Antibody substitutions against a tetratricopeptide repeat protein

The target is a tetratricopeptide repeat protein from Pseudomonadota.

Target sequence: MASPHDLKRGVGLALEGDWDGAHAIAQQNESDPLFCWLHACLHKIEGDHGNSRYWYAKAGRRFEDFTKAEDELGAILASLT

Starting antibody Fv: VH: QVQLQESGPGLVKPSETLSLTCTVSGFSISDYNWHWVRQAPGKGLEWLGVISSSLETKYNTPFTSRLTISVDTSKNQFSLKLSSVTAADTAVYYCARSDKPGFDHWGQGTLVTVSS VL: EIVLTQSPDFQSVTPKEKVTITCRASQSFSNGLHWYQQKPDQSPKLLIKHANELESGIPSRFSGSGSGTDFTLTINSLEAEDAATYYCQQIKLLRATFGQGTKLEIK

The predicted pose of the binder on its target:
Amino acid sequence: MASPHDLKRGVGLALEGDWDGAHAIAQQNESDPLFCWLHACLHKIEGDHGNSRYWYAKAGRRFEDFTKAEDELGAILASLT
Amino acid sequence: QVQLQESGPGLVKPSETLSLTCTVSGFSISDYNWHWVRQAPGKGLEWLGVISSSLETKYNTPFTSRLTISVDTSKNQFSLKLSSVTAADTAVYYCARSDKPGFDHWGQGTLVTVSS
Amino acid sequence: EIVLTQSPDFQSVTPKEKVTITCRASQSFSNGLHWYQQKPDQSPKLLIKHANELESGIPSRFSGSGSGTDFTLTINSLEAEDAATYYCQQIKLLRATFGQGTKLEIK
Repeated sequence: MASPHDLKRGVGLALEGDWDGAHAIAQQNESDPLFCWLHACLHKIEGDHGNSRYWYAKAGRRFEDFTKAEDELGAILASLT
Repeated sequence: QVQLQESGPGLVKPSETLSLTCTVSGFSISDYNWHWVRQAPGKGLEWLGVISSSLETKYNTPFTSRLTISVDTSKNQFSLKLSSVTAADTAVYYCARSDKPGFDHWGQGTLVTVSS
Repeated sequence: EIVLTQSPDFQSVTPKEKVTITCRASQSFSNGLHWYQQKPDQSPKLLIKHANELESGIPSRFSGSGSGTDFTLTINSLEAEDAATYYCQQIKLLRATFGQGTKLEIK
């Protein structure tokens, strides 16, 4: 079972631009709302609008709440502390 | 089928603002990420900037002070404004879409010449 | 800022030869590397996405490989219509970077 430690690593990878690494971590837990939030953010960054909105719905969050990807990734990180 | 078409004046005077519009058909401008790329005569591709589906803009560093990219969802268009142009801004300007992988759709390009 | 350096800048090639073009990224852990073909007076065309995934409609003689910082575009049996300039590209957090291009001419 993926942990909050793994999620922190996933957000870090996303911030470094390692989309594939971050996405692999997001896939480790498809039910935890924070993992779903990272998953949603990653698909928004790549421009996959439909997949992004699917994961936002599972995260209980809205596609429109953040404009800047770095700000949203930072908010996910802040939620872990 | 997605089609992208650049439009705007082909001739711009030095010190003025270059203004181009990309009209998108086949998909909503509210989806995907939308880019401007230019190519000076005989030169390589130069990425100018992007406006994302969340309306985030990012600009290539040399253009940060002169470039604005915007969207008009009601017309399904996105636009480029490049201020204070010089002859060095003469190029073919392309609009492009990105979705999952790279730039999978491109406009045909429009030549803009900066000349007195 | 990611810098992409292609090699060679220019290559004169014979039909049916195997041709290899390289792209080196200044940093690893990208969102993947993409390859484009641009023929004279035409828009660029996406050939390969994510380093090794052939775009729909692209002939199977084109292939891509690599990871990390070193990437390769291969044309296994060059055809005359492949005379073009080839660009690698990376996208990182919405920001795109192109390599300087590699021009192939048929000898």

Every structure and effect described here is predicted, with no binding measurements behind it.

The first round tries light-chain Ser30Thr (numbering runs sequentially along each chain), and predicted binding suffers. In the template, meaning the best design so far, this CDR-L1 serine just grazes target Gly17 and Asp18. Threonine keeps the hydroxyl and adds a methyl group, which may be awkward to fit here, though the variant has no reliable pose to confirm that.

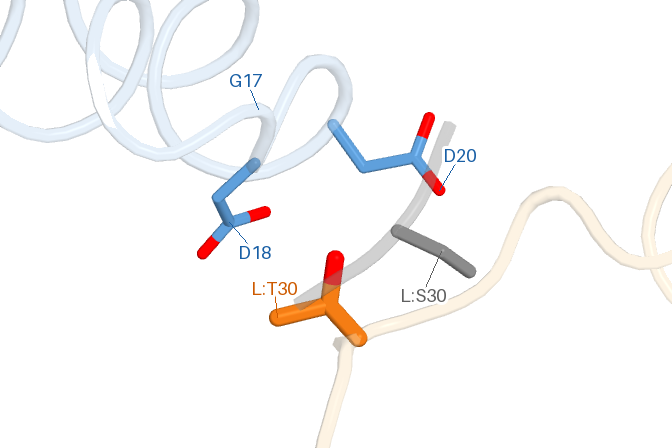
Light-chain Ser30Thr laid onto the template's pose, with the old side chain in gray, the new one in orange and target Gly17, Asp18 and Asp20 in blue. Only one of the repeated predictions is pictured each time, with dashes for its possible hydrogen bonds; some don't hold up in repeat predictions, and the text doesn't count them.

On the next prediction, heavy-chain Asp31Leu would make binding weaker. The CDR-H1 aspartate rests against target His49 and forms a hydrogen bond with it. Leucine's placement is uncertain, but its side chain cannot make that bond, a plausible source of the loss.

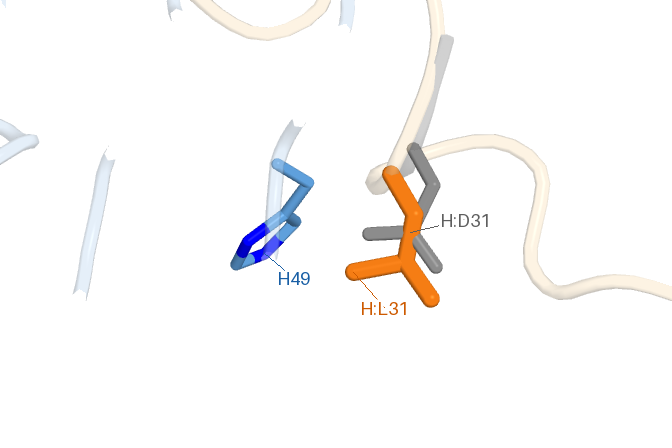
Heavy-chain Asp31Leu beside target His49.

What light-chain Asn31Tyr does to modelled binding is weaken it sharply. The asparagine, in CDR-L1, only brushes target Asp18. With tyrosine there, the complex cannot be placed with confidence, perhaps because this edge of the interface has little room for a ring.

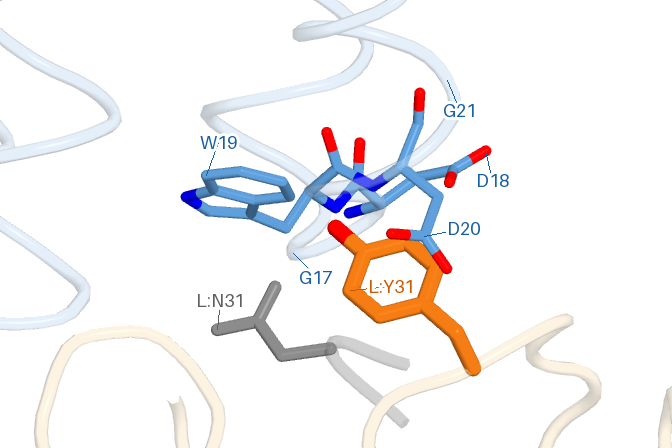
Light-chain Asn31Tyr overlaid on the template near target Gly17 through Gly21.

Introducing heavy-chain Tyr32Phe and Glu56Arg together greatly decreases predicted affinity. Tyr32, in CDR-H1, has only marginal contact with target Gly47. Glu56, in CDR-H2, lies against target Thr67 and Lys68 and hydrogen-bonds to the backbone of Ala69. It also sits near the like charge of target Glu70, so arginine looks attractive on paper, but its side chain cannot accept a hydrogen bond as glutamate does. No dependable pose emerges, and neither substitution can be blamed alone.

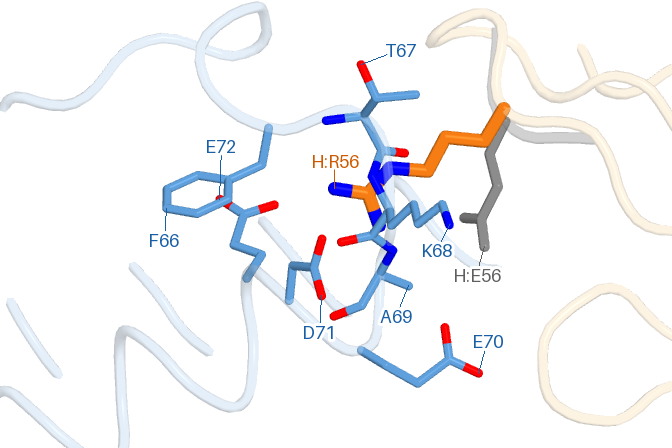
Heavy-chain Glu56Arg overlaid on the template near target Phe66 through Glu72.

The heavy-chain Leu55Gln variant is expected to bind about as well as the template. Both side chains merely skim target Thr67 from CDR-H2, which suggests that little depends on whether this one is greasy or polar. The template keeps its leucine.

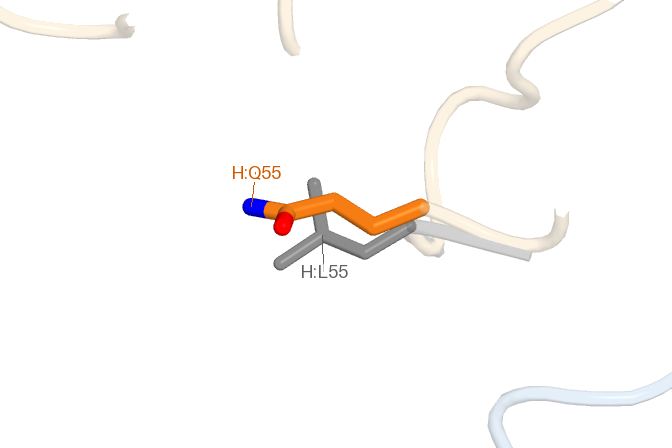
Heavy-chain Leu55Gln, with no target residue close enough to be drawn.

With heavy-chain Lys58Arg, computed binding suffers badly. The CDR-H2 lysine forms a salt bridge with target Glu70, while the arginine variant has no trustworthy pose. Since both residues are positive, the site may depend on the reach and compact tip of lysine as well as its charge.

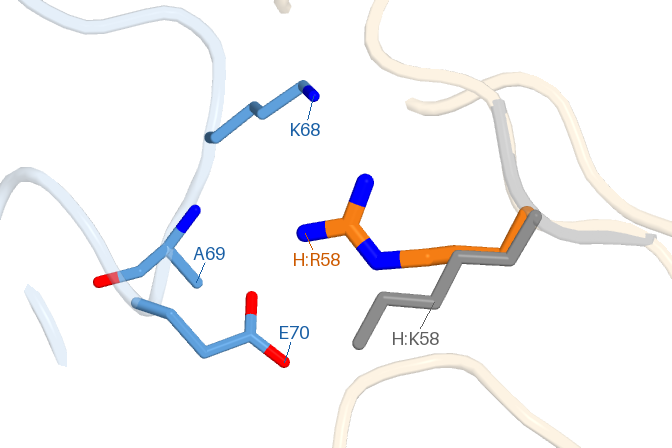
Heavy-chain Lys58Arg overlaid on the template near target Lys68, Ala69 and Glu70.

Pairing heavy-chain Glu56Ser with light-chain Leu93Phe would, on this prediction, make binding much weaker. Serine may be too short to keep glutamate's contacts with target Thr67, Lys68 and Ala69. In CDR-L3, phenylalanine could crowd the spot where leucine nestles against target Leu15 and Glu70. The new contacts are unresolved, and either change could be responsible.

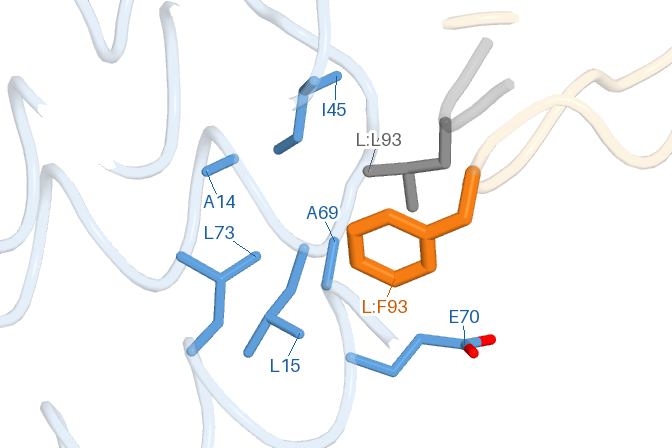
Light-chain Leu93Phe among target Ala14, Leu15, Ile45, Ala69, Glu70 and Leu73.

The predicted effect of light-chain Lys92His is to weaken binding greatly. This CDR-L3 lysine lies along target Glu16 and Gly17. Histidine is shorter and mostly uncharged, so it may suit this acidic stretch less well, although where it would sit is unclear.

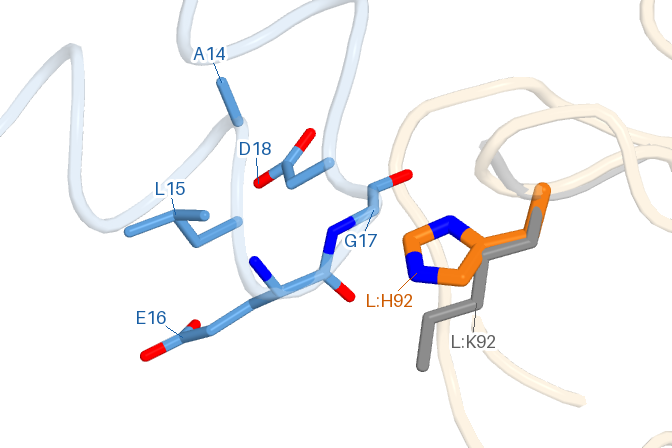
Light-chain Lys92His overlaid on the template near target Ala14 through Asp18.

Introducing heavy-chain Ser54Thr decreases computed affinity. The CDR-H2 serine touches target Lys44 and hydrogen-bonds to the backbone of Thr67. Threonine could in principle do both, and with no firm pose for the variant, the contacts do not explain the drop.

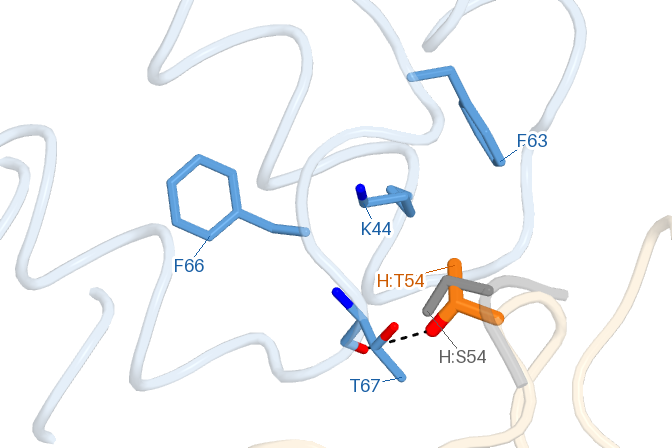
Heavy-chain Ser54Thr with target Lys44, Phe63, Phe66 and Thr67.

The light-chain Phe29His variant is predicted to bind far less avidly than the template. Phenylalanine makes only glancing contact with target Glu16, Gly17 and Asp18, too little to account for the loss. It may help hold CDR-L1 in shape in a way the more polar histidine cannot, but the variant's structure is too uncertain to tell.

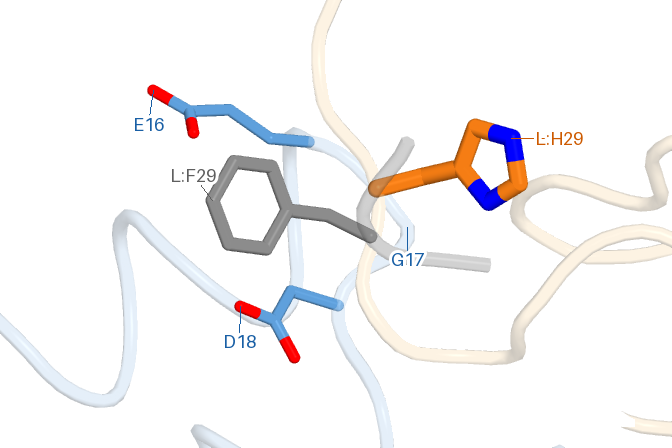
Light-chain Phe29His beside target Glu16, Gly17 and Asp18.

As for heavy-chain Glu56Asn, modelled binding suffers heavily. Asparagine removes the like charge near target Glu70, yet no convincing complex results. This round isolates the position, and it suggests that glutamate's fit against target Thr67 and Lys68, with its bond to the Ala69 backbone, outweighs any repulsion.

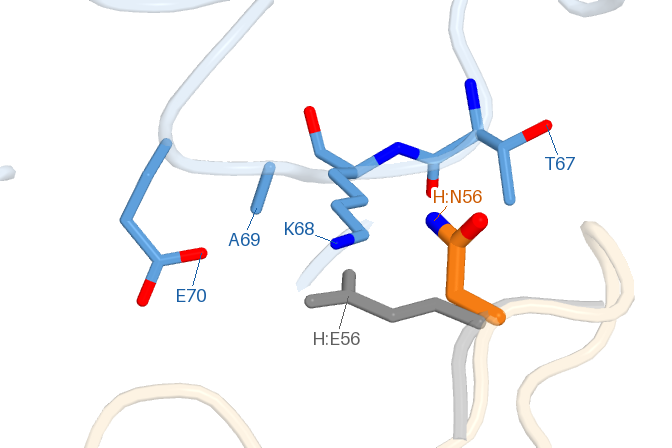
Heavy-chain Glu56Asn overlaid on the template near target Thr67 through Glu70.

By prediction, light-chain Asn31Leu would make binding much weaker. Like tyrosine before it, leucine replaces a light touch on target Asp18 and leaves the pose in doubt. Both are bulkier and more hydrophobic than asparagine, so a compact polar residue probably suits this acidic edge better.

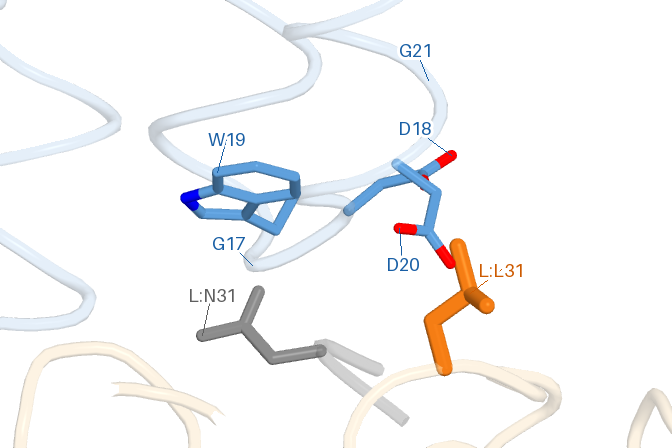
Light-chain Asn31Leu overlaid on the template near target Gly17 through Gly21.

What light-chain Leu94Phe does to computed binding is weaken it severely. The CDR-L3 leucine only just reaches target Ile45. A larger hydrophobic group might seem a way to close the gap, but the variant yields no reliable pose, possibly because a rigid ring fits poorly there. The starting design is still the template.

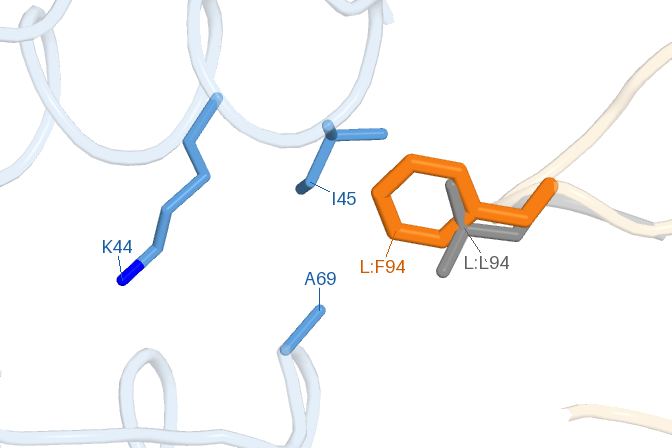
Light-chain Leu94Phe overlaid on the template near target Lys44, Ile45 and Ala69.

Introducing heavy-chain Asp99Phe increases predicted affinity. The CDR-H3 aspartate hardly meets target Glu46 and Gly47, whereas phenylalanine settles against Asp48. The gain may come from the added contact surface, from removing a negative charge near two acidic target residues, or from both. This variant becomes the template.

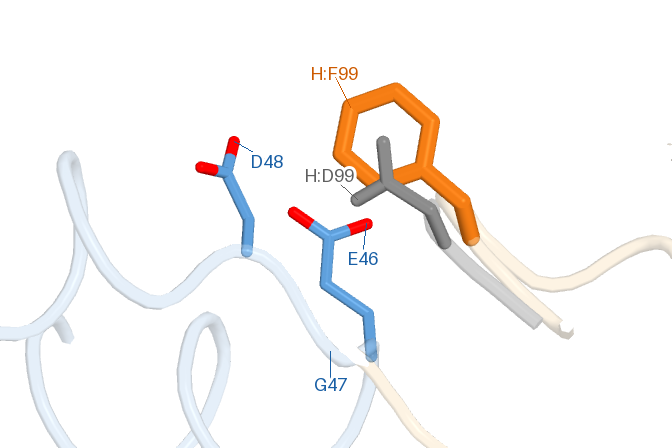
Heavy-chain Asp99Phe beside target Glu46, Gly47 and Asp48.

The variant adding heavy-chain Ser54Thr and Pro101Phe is expected to bind more avidly than the new template. In that template, Ser54 leans on target Lys44 and Thr67 and bonds to the Thr67 backbone. Threonine keeps all of this and also reaches Phe63. In CDR-H3, Pro101 has no consistent target contact, but phenylalanine presses against target Trp19, Ile45 and Glu46, and its backbone hydrogen-bonds to that of Glu46. Heavy-chain Asp31 also gains a backbone hydrogen bond to target His49.

Because Ser54Thr alone was unfavorable, Pro101Phe is the likelier source of the gain, plausibly by covering hydrophobic surface. That earlier round used a different template, however, so the credit remains uncertain. Both substitutions carry forward.

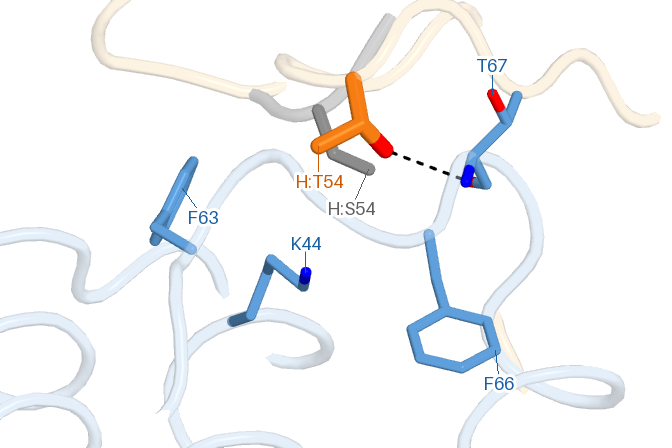
Heavy-chain Ser54Thr among target Lys44, Phe63, Phe66 and Thr67.

With heavy-chain Ser53Gly, predicted binding improves. The CDR-H2 serine hydrogen-bonds to target His49, while glycine only skirts His49 and Phe63. In exchange, His49 gains hydrogen bonds with heavy-chain Asn33 and the backbone of heavy-chain Ser30, so removing the side chain may let it settle against CDR-H1. Light-chain Leu93 loses its contact with target Leu15, but the balance is favorable and the glycine stays.

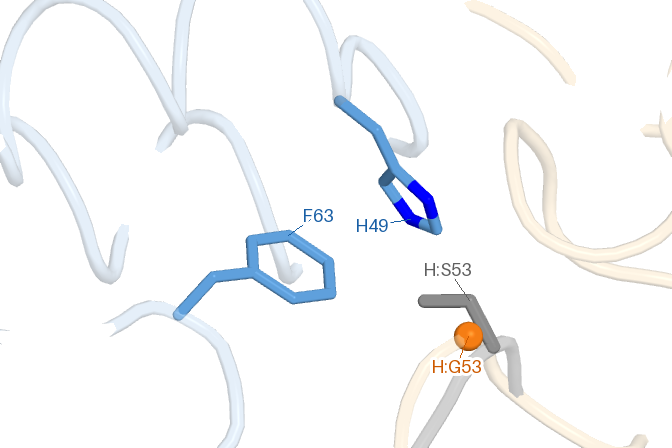
Heavy-chain Ser53Gly beside target His49 and Phe63.

The best design of the series combines heavy-chain Ser53Gly, Ser54Thr, Asp99Phe and Pro101Phe with an unchanged light chain. It is predicted to bind far better than the start, and its interface is modelled with confidence.

Final sequence: VH: QVQLQESGPGLVKPSETLSLTCTVSGFSISDYNWHWVRQAPGKGLEWLGVISGTLETKYNTPFTSRLTISVDTSKNQFSLKLSSVTAADTAVYYCARSFKFGFDHWGQGTLVTVSS VL: EIVLTQSPDFQSVTPKEKVTITCRASQSFSNGLHWYQQKPDQSPKLLIKHANELESGIPSRFSGSGSGTDFTLTINSLEAEDAATYYCQQIKLLRATFGQGTKLEIK

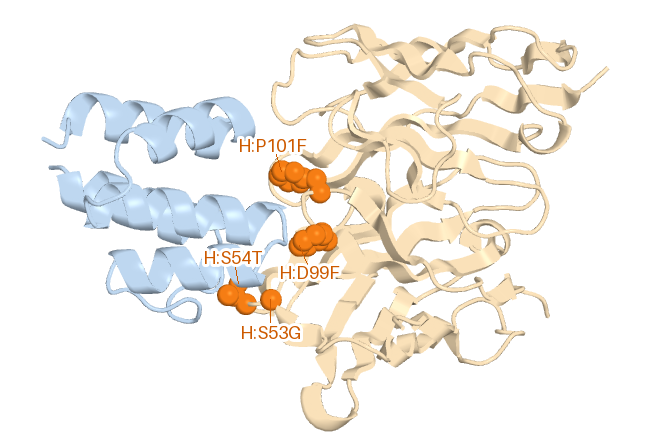
The whole final complex, with the target in pale blue, the binder in pale orange and the side chains that differ from the start as orange spheres.

For this target, the predictions favor aromatic side chains in CDR-H3: heavy-chain Phe99 against target Asp48, and Phe101 against target Trp19, Ile45 and Glu46. Between them, heavy-chain Lys100 lies along target Glu46 and Asp48. They also favor glycine at heavy-chain position 53, with target His49 held by heavy-chain Asn33 and the backbone of residues 30 to 32. Further along the heavy chain, the preferred set is a small hydroxyl residue at 54 for the target's Thr67 backbone, glutamate at 56 for its Ala69 backbone, and lysine at 58 for its Glu70. Threonine at 54 is supported only alongside the two new phenylalanines.

On the light chain, the predictions favor keeping Phe29, the compact polar Ser30 and Asn31 near target Asp18, Lys92 against target Gly17, and the leucines at 93 and 94. They argue against extra bulk at light-chain positions 30, 31 and 94, against leucine in place of heavy-chain Asp31, and against replacing heavy-chain Glu56 merely because a like charge is nearby. Even a swap that preserves charge, such as arginine for heavy-chain Lys58, can carry a large predicted cost.